User: The target is a type II toxin-antitoxin system RelE/ParE family toxin from Brevundimonas.

Target sequence: MRVRFAAFARQELIEVGDYIATDNRSAARRYVAGLKAHCEALRHFPRRFTACPEFGSGLHRTRYRSHDIYCSVEGEIVLVERIVHTMRDTSTLSFTRRE

Starting minibinder: DNNVYIIVVHDVILVQGEYSKRMYRKMKKLGKEIEKRAKELGVKLEEVELEEDDEEVELYLLPDENYVDEVLKIVEELAKELGFKIVEVIYVNN

Folding the sequences together gives this model.
């Protein structure tokens, strides 16, 4: 199984890094690296996945520190769709998965 | 369990495992032993940080950019010596 990042997630990851770097560039690098690593290891830690039926079938969530990561699985690919702060209102989120 | 993943992201090395008090203590010891071995060998290691939340323990390692491979070797050797099972070594963007 391979992990890929959708366009929204790639941009959101940049924004997370930029936000933290305002205060501490080393902390930003560490956080971004850890978040990427968490996603890359998803195929080996199935307990990290929590189903999100409220957003339709096939969508799962995992948390890294202060961020929720939404992903879907198609065949042998885990697609990271969104990376959002745990306090964000998710009612308006868009996903590339059809449901 | 003793399962860990080693992830290399550019010039950063991360060791991640599921949270438990035992995993936290083992990772803490691993970080200390890596620092000791790097110092003994003259291998430049700029940062070592241990972090956790309710799901995982993460050891963050920042080697000098010219010493990534050397630090990775130390990490793999010491993780095995301390009883971790390295499930996979993952290179991001390779």
């Amino acid at each position: 199984m391979r992990v890929r990042f959708a366009a929204f997630a790639r941009q959101e990851l940049i924004e997370v890094g930029d936000y933290i770097a305002t205060d501490n560039r080393s902390a930003a690098r560490r956080y971004v690296a850890g978040l990427k690593a968490h996603c890359e290891a998803l195929r080996h830690f199935p307990r990290r996945f929590t189903a999100c039926p409220e957003f339709g079938s096939g969508l799962h969530r995992t948390r890294y520190r202060s961020h929720d990561i939404y992903c879907s699985v198609e065949g042998e690919i885990v697609l990271v769709e969104r990376i959002v702060h745990t306090m964000r209102d998710t009612s308006t989120l868009s996903f590339t998965r059809r449901e | 369990d003793n399962n860990v993943y080693i992830i290399v992201v550019h010039d950063v090395i991360l060791v991640q495992g599921e949270y438990s008090k035992r995993m936290y203590r083992k990772m803490k010891k691993l970080g200390k032993e890596i620092e000791k071995r790097a110092k003994e060998l003259g291998v430049k290691l700029e940062e070592v940080e241990l972090e956790e939340d309710d799901e995982e323990v993460e050891l963050y390692l920042l080697p000098d950019e010219n010493y990534v491979d050397e630090v990775l070797k130390i990490v793999e050797e010491l993780a095995k010596e301390l009883g971790f099972k390295i499930v996979e070594v993952i290179y991001v963007n390779n």

All structures and binding effects here come from computation rather than measurement. What happens with aspartate in place of the binder's Val92?

Advisor: This mutant is predicted to bind far worse. Val92, on strand 5, rests against the target's Glu40, whereas the mutant cannot be placed reliably on the target. A negative charge beside that glutamate may repel it. The starting design remains the parent sequence.

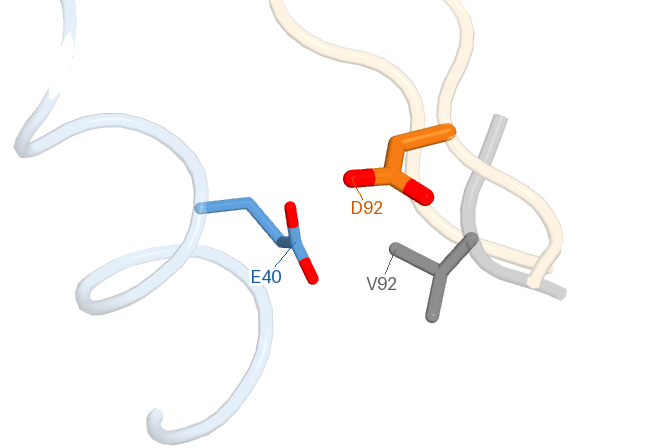
Aspartate in place of Val92 near target Glu40, with the old side chain gray, the new one orange and target residues blue. Throughout, dashed lines are the polar contacts of just the one model drawn; a bond that most other predictions lack is treated as absent in the text.

User: What about aspartate in place of Glu58?

Advisor: Predicted binding is about the same, so the parent sequence stays. From strand 4, Glu58 hydrogen-bonds to target Tyr64 and forms a salt bridge with target Arg65. The shorter aspartate holds neither. Other contacts shift too, and gains such as a bridge from binder Asp11 to target Arg29 may offset the losses.

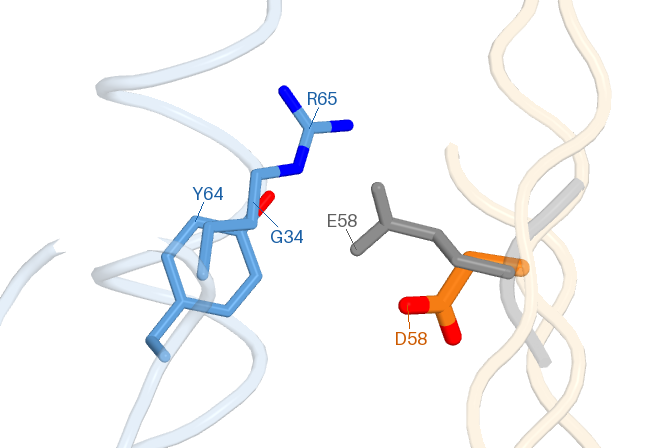
Aspartate in place of Glu58, with target Gly34, Tyr64 and Arg65.

User: And valine in place of Ile7, with aspartate in place of Glu51?

Advisor: The pair is predicted to bind better and becomes the parent sequence. On strand 1, valine touches target Ala37 as isoleucine does. On strand 3, aspartate keeps the salt bridge to target Arg65 but gives up the one to Arg30. Binder Ile90 also settles against target Glu40. These contacts don't clearly explain the gain, and neither swap can be credited alone.

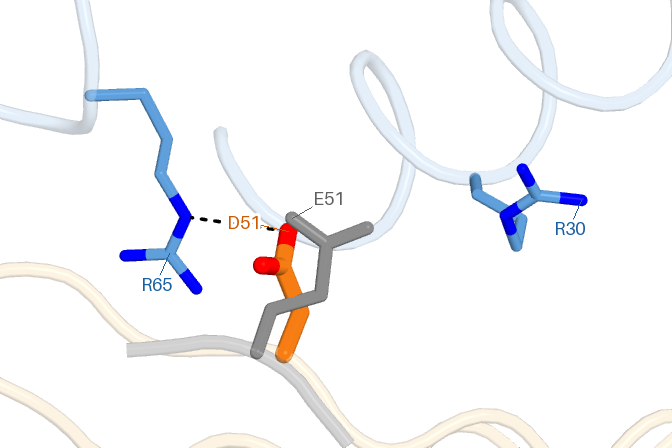
Aspartate in place of Glu51, with target Arg30 and Arg65.

User: How about alanine in place of Tyr5, asparagine in place of Glu18, serine in place of Glu52 and phenylalanine in place of Tyr60?

Advisor: This mutant is predicted to bind far better, and all four swaps carry forward. On strand 2, Asn18 keeps glutamate's contact with target Phe45 and adds a hydrogen bond to target Arg48, as does the backbone of binder Gly17. On strand 1, Tyr5 lies against target His44 and Phe45, while alanine only grazes the surface, perhaps making room for binder Val87 and Glu88 to pack against that histidine. Phe60 retains the contact with target Arg30, and position 52 stays marginal. The individual contributions can't be separated.

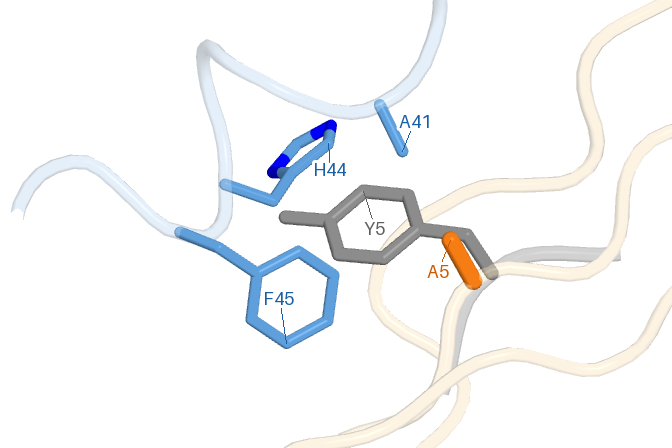
Alanine in place of Tyr5, with target Ala41, His44 and Phe45.

User: What do alanine in place of Asp53 and histidine in place of Phe60 do?

Advisor: Together they make predicted binding far worse, and both are dropped. The loop residue Asp53 forms a salt bridge with target Arg65 and hydrogen-bonds to its backbone; alanine merely touches it. His60 still meets target Arg30, though its more polar ring may suit that spot less well. Binder Gln16 also loses its hydrogen bonds to the backbone of the target helix. Either swap could be responsible.

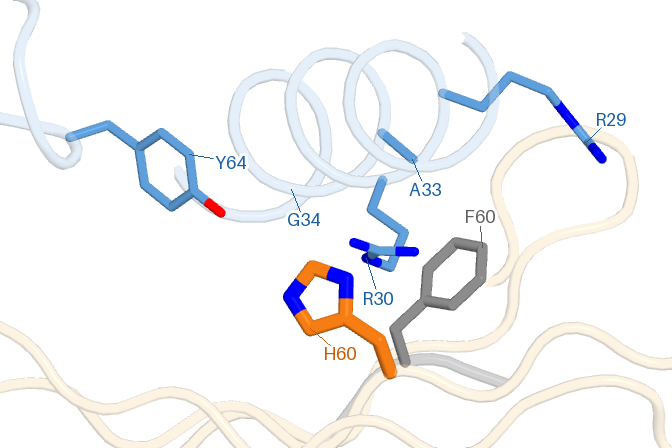
Histidine in place of Phe60, with target Arg29, Arg30, Ala33, Gly34 and Tyr64.

User: Glutamate in place of Lys85?

Advisor: The prediction is essentially unchanged, and the parent sequence stands. Neither residue makes a lasting contact with the target from this loop, which probably explains why reversing the charge matters so little.

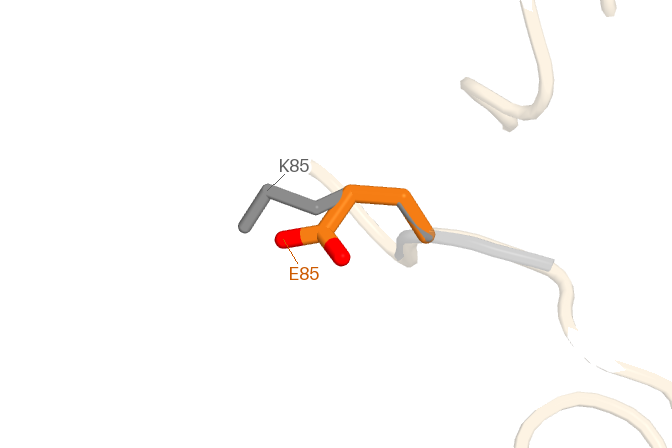
Glutamate in place of Lys85, with no target residue close enough to draw.

User: What about glutamine in place of Asn18, plus aspartate in place of Val87?

Advisor: That mutant is predicted to bind worse and is set aside. Glutamine carries the same amide as asparagine on a longer arm, yet it loses the hydrogen bond to target Arg48 and only brushes Phe45. The bond from binder Gly17 to that arginine goes too. Asp87 still touches target His44 from its loop, so the contacts point toward position 18, although the added charge may contribute.

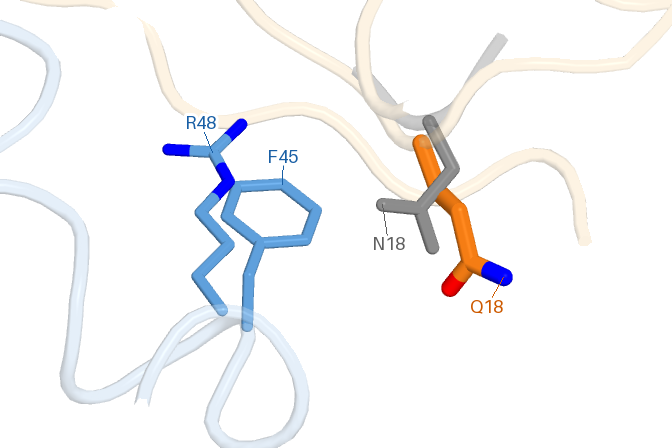
Glutamine in place of Asn18, with target Phe45 and Arg48.

User: And glutamate in place of Gly17?

Advisor: Predicted binding is worse, so glycine stays. Its backbone hydrogen-bonds to target Arg48, while glutamate finds no steady partner despite its complementary charge. Binder Val87 also leaves target His44, among other shifts. Adding a side chain may disturb how strand 2 sits.

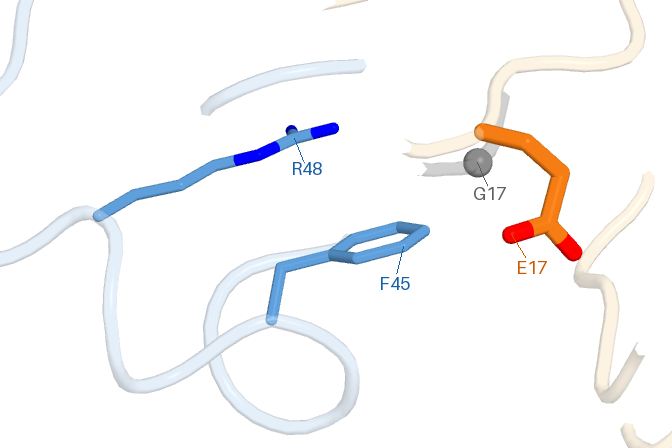
Glutamate in place of Gly17, with target Phe45 and Arg48.

User: How does alanine in place of Glu56 fare?

Advisor: It is predicted to bind far worse, and the parent sequence keeps Glu56. This strand 4 glutamate hydrogen-bonds to target His38 and forms salt bridges with target Arg48 and Arg65. Alanine scarcely reaches Arg48. This basic patch appears to need a side chain with both reach and negative charge.

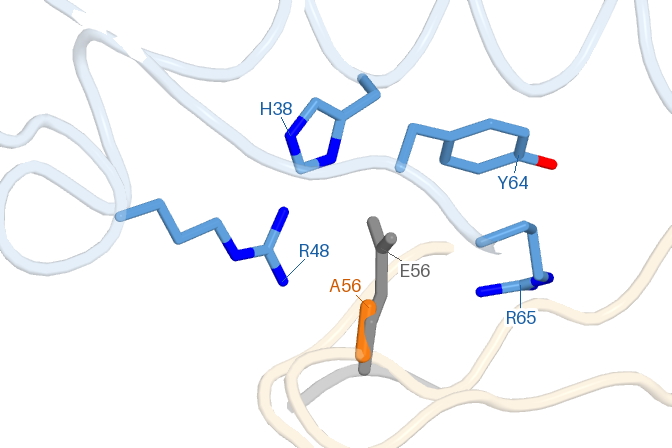
Alanine in place of Glu56, with target His38, Arg48, Tyr64 and Arg65.

User: Glutamine in place of Asp51?

Advisor: The swap worsens predicted binding and isn't kept. Neutral glutamine lies against target Arg65 but cannot replace aspartate's salt bridge, and binder Asp53 loses its own bridge to that arginine. Since glutamate at position 51 also makes the bridge, charge seems to matter more than length for this contact.

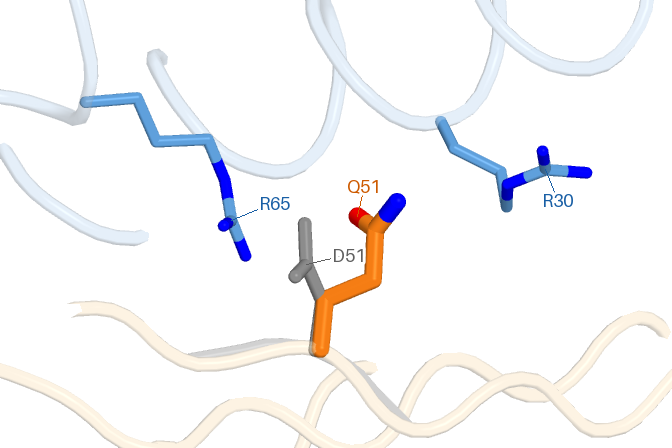
Glutamine in place of Asp51, with target Arg30 and Arg65.

User: What about aspartate in place of Glu55?

Advisor: The mutant is predicted to bind about as well as the parent sequence, which stays. Either acid only skims target Arg48 and Arg63 from this loop, so shortening it likely disturbs little.

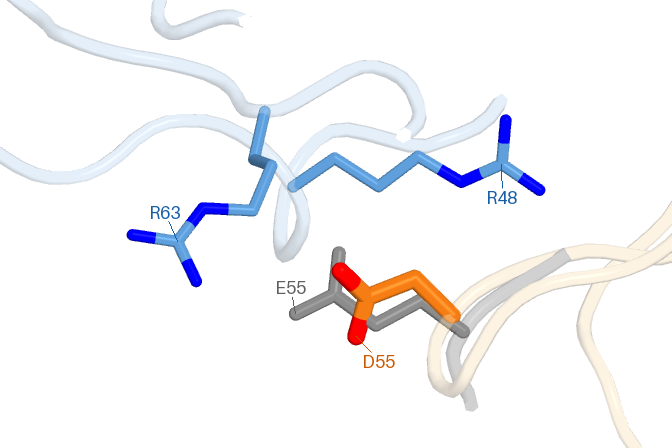
Aspartate in place of Glu55, with target Arg48 and Arg63.

User: And valine in place of Leu14?

Advisor: This one is predicted to bind better and becomes the parent sequence. Both side chains sit on target Ala33 and Ala37, but with valine, binder Val9 reaches target Lys36 and binder Val12 reaches target Ala33. Binder Gln16 also moves its hydrogen bonding from the backbone of target Gly34 and His38 to that of Ala37. Valine is smaller and well suited to strands, so it may let strand 2 and its neighbor lie closer to this flat helix face.

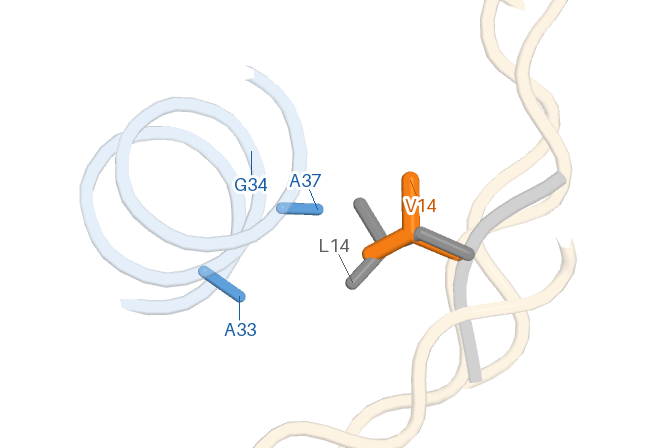
Valine in place of Leu14, with target Ala33, Gly34 and Ala37.

User: What does isoleucine in place of Phe60 do?

Advisor: Binding is predicted to be worse, so phenylalanine remains. From strand 4, its ring covers target Arg30 and Gly34, while isoleucine reaches only the arginine. Binder Glu56 also loses touch with target Tyr64. Glycine leaves a shallow hollow on a helix, which a broad, nonpolar ring may fill better than a branched chain.

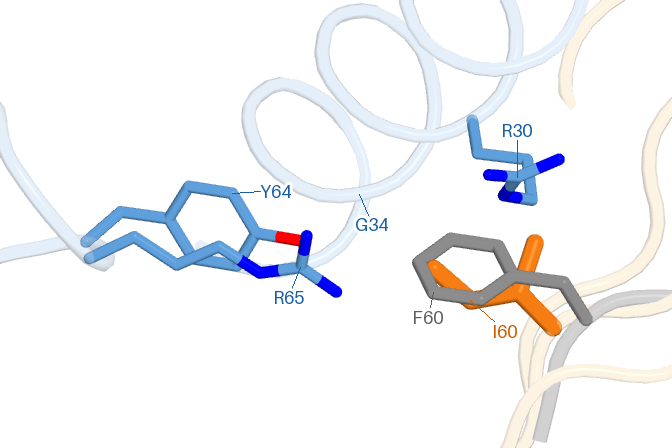
Isoleucine in place of Phe60, with target Arg30, Gly34, Tyr64 and Arg65.

User: How about phenylalanine in place of Val9 and arginine in place of Gln16?

Advisor: The combination is predicted to bind worse, and neither swap is kept. Phe9 retains valine's contacts with target Ala33 and Lys36 and adds Val32. Arg16 touches target Ala37 but lacks glutamine's hydrogen bonds to that residue's backbone and to target Arg48. Those losses, with a positive charge near an arginine, are a plausible cause, though the bulkier ring could share the blame.

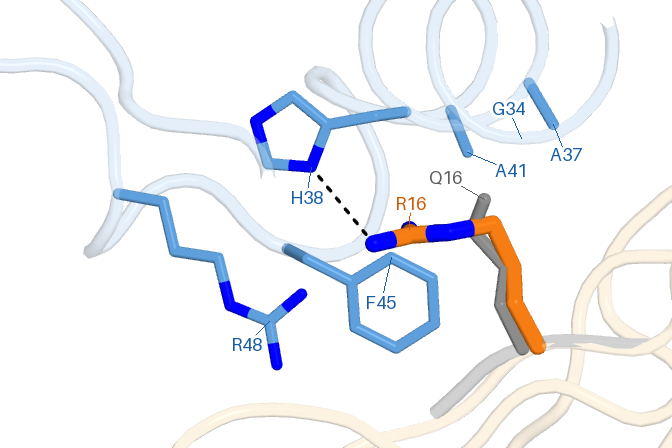
Arginine in place of Gln16, with target Ala37, His38, Phe45 and Arg48.

User: Glutamine in place of Ser52, with tyrosine in place of Asp53?

Advisor: Predicted binding hardly moves, and the parent sequence is retained. Position 52 loses only a glancing contact with target Arg65. Tyr53 gives up the salt bridge but still lies against that arginine. An aromatic ring can interact favorably with arginine, which might compensate in a way alanine cannot.

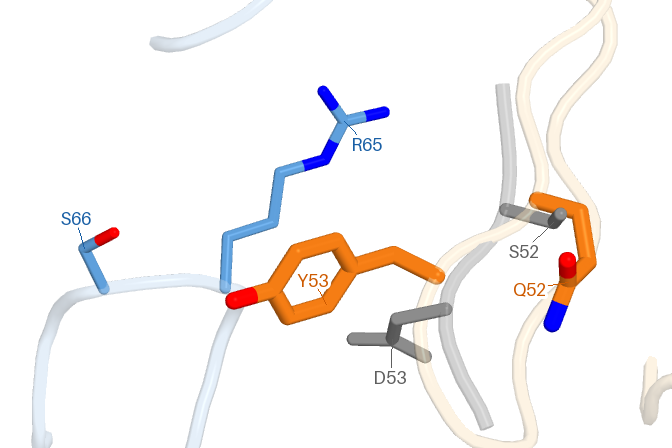
Tyrosine in place of Asp53 and glutamine in place of Ser52, with target Arg65 and Ser66.

User: What about asparagine in place of Val12, aspartate in place of Glu46, methionine in place of Glu56 and leucine in place of Ile90?

Advisor: This mutant is predicted to bind far worse and is discarded. Met56 touches target Ala41, Phe45 and Arg48 but loses glutamate's hydrogen bond to His38 and salt bridge to Arg48. Binder Gln16 lets go of that arginine too. Asn12 still meets target Ala33, Leu90 still meets target Glu40, and position 46 has no steady contact either way. Given the result with alanine, position 56 is the likeliest culprit, but it isn't isolated here.

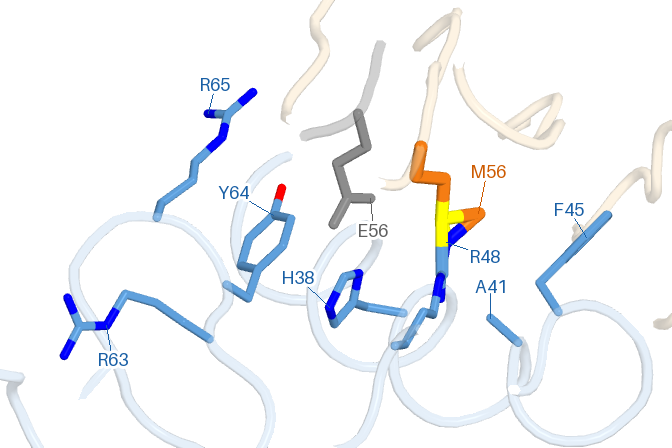
Methionine in place of Glu56, with target His38, Ala41, Phe45 and Arg48.

User: And leucine in place of Val7, tyrosine in place of Asp11, leucine in place of Val14 and isoleucine in place of Glu49?

Advisor: Predicted binding is far worse, so the parent sequence holds. In it, the two valines sit on target Ala37, Asp11 forms a salt bridge with target Arg29, and Glu49 lies along target Arg30. The mutant has no dependable bound structure to compare. Crowding at the helix and the removal of acids near arginines are both possible reasons.

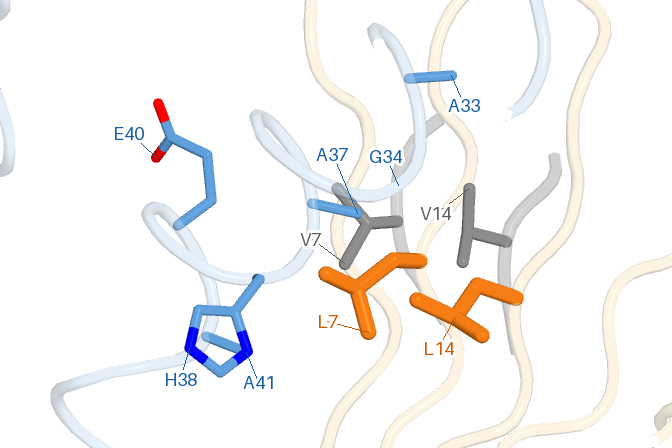
Leucine in place of both Val7 and Val14, with target Ala33, Gly34, Ala37 and Ala41.

User: Which design comes out best overall?

Advisor: It is the parent sequence that gains Val14, which also carries Ala5, Val7, Asn18, Asp51, Ser52 and Phe60. It is predicted to bind far better than the starting design, with a confidently modelled interface.

Final sequence: DNNVAIVVVHDVIVVQGNYSKRMYRKMKKLGKEIEKRAKELGVKLEEVELDSDDEEVELFLLPDENYVDEVLKIVEELAKELGFKIVEVIYVNN

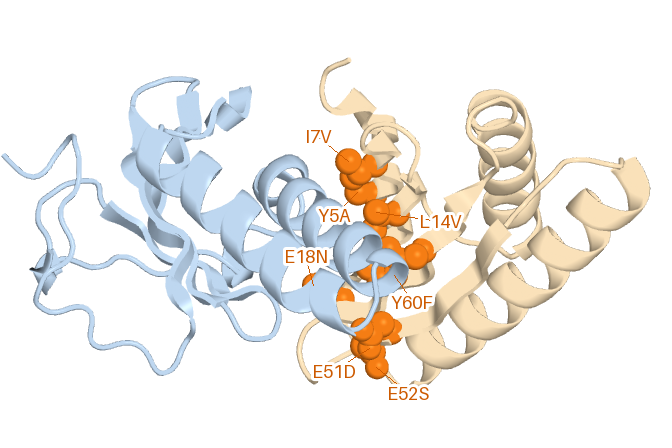
The whole final complex, with the target pale blue, the binder pale orange and side chains that differ from the start as orange spheres.

User: So what does this target want from a binder?

Advisor: The predictions favor a sheet that lays compact, nonpolar side chains on the target helix around Ala33 and Ala37. Valines at binder positions 7, 9, 12 and 14 do this, while binder Phe60 covers target Arg30 and Gly34 with its ring.

Around that patch, they favor acids facing the target's arginines. The clearest cases are binder Glu56, at target His38 and Arg48, and binder Asp51, at target Arg65. Binder positions 53 and 58 also engage that arginine but tolerate some change. On strand 2, Gln16 and Asn18 offer amides to target Arg48, with glycine preferred to glutamate between them. At the edge, binder Val87 and Glu88 meet target His44, and nonpolar Ile90 and Val92 rest on target Glu40.

The predictions argue against neutral residues at binder positions 51 and 56, an acid at 17 or 92, and isoleucine at 60. They also disfavor extra bulk over the target's alanines and, less certainly, arginine at binder position 16 or a longer amide at 18. The loop swaps at 55 and 85, which make little or no contact, leave predicted binding about the same.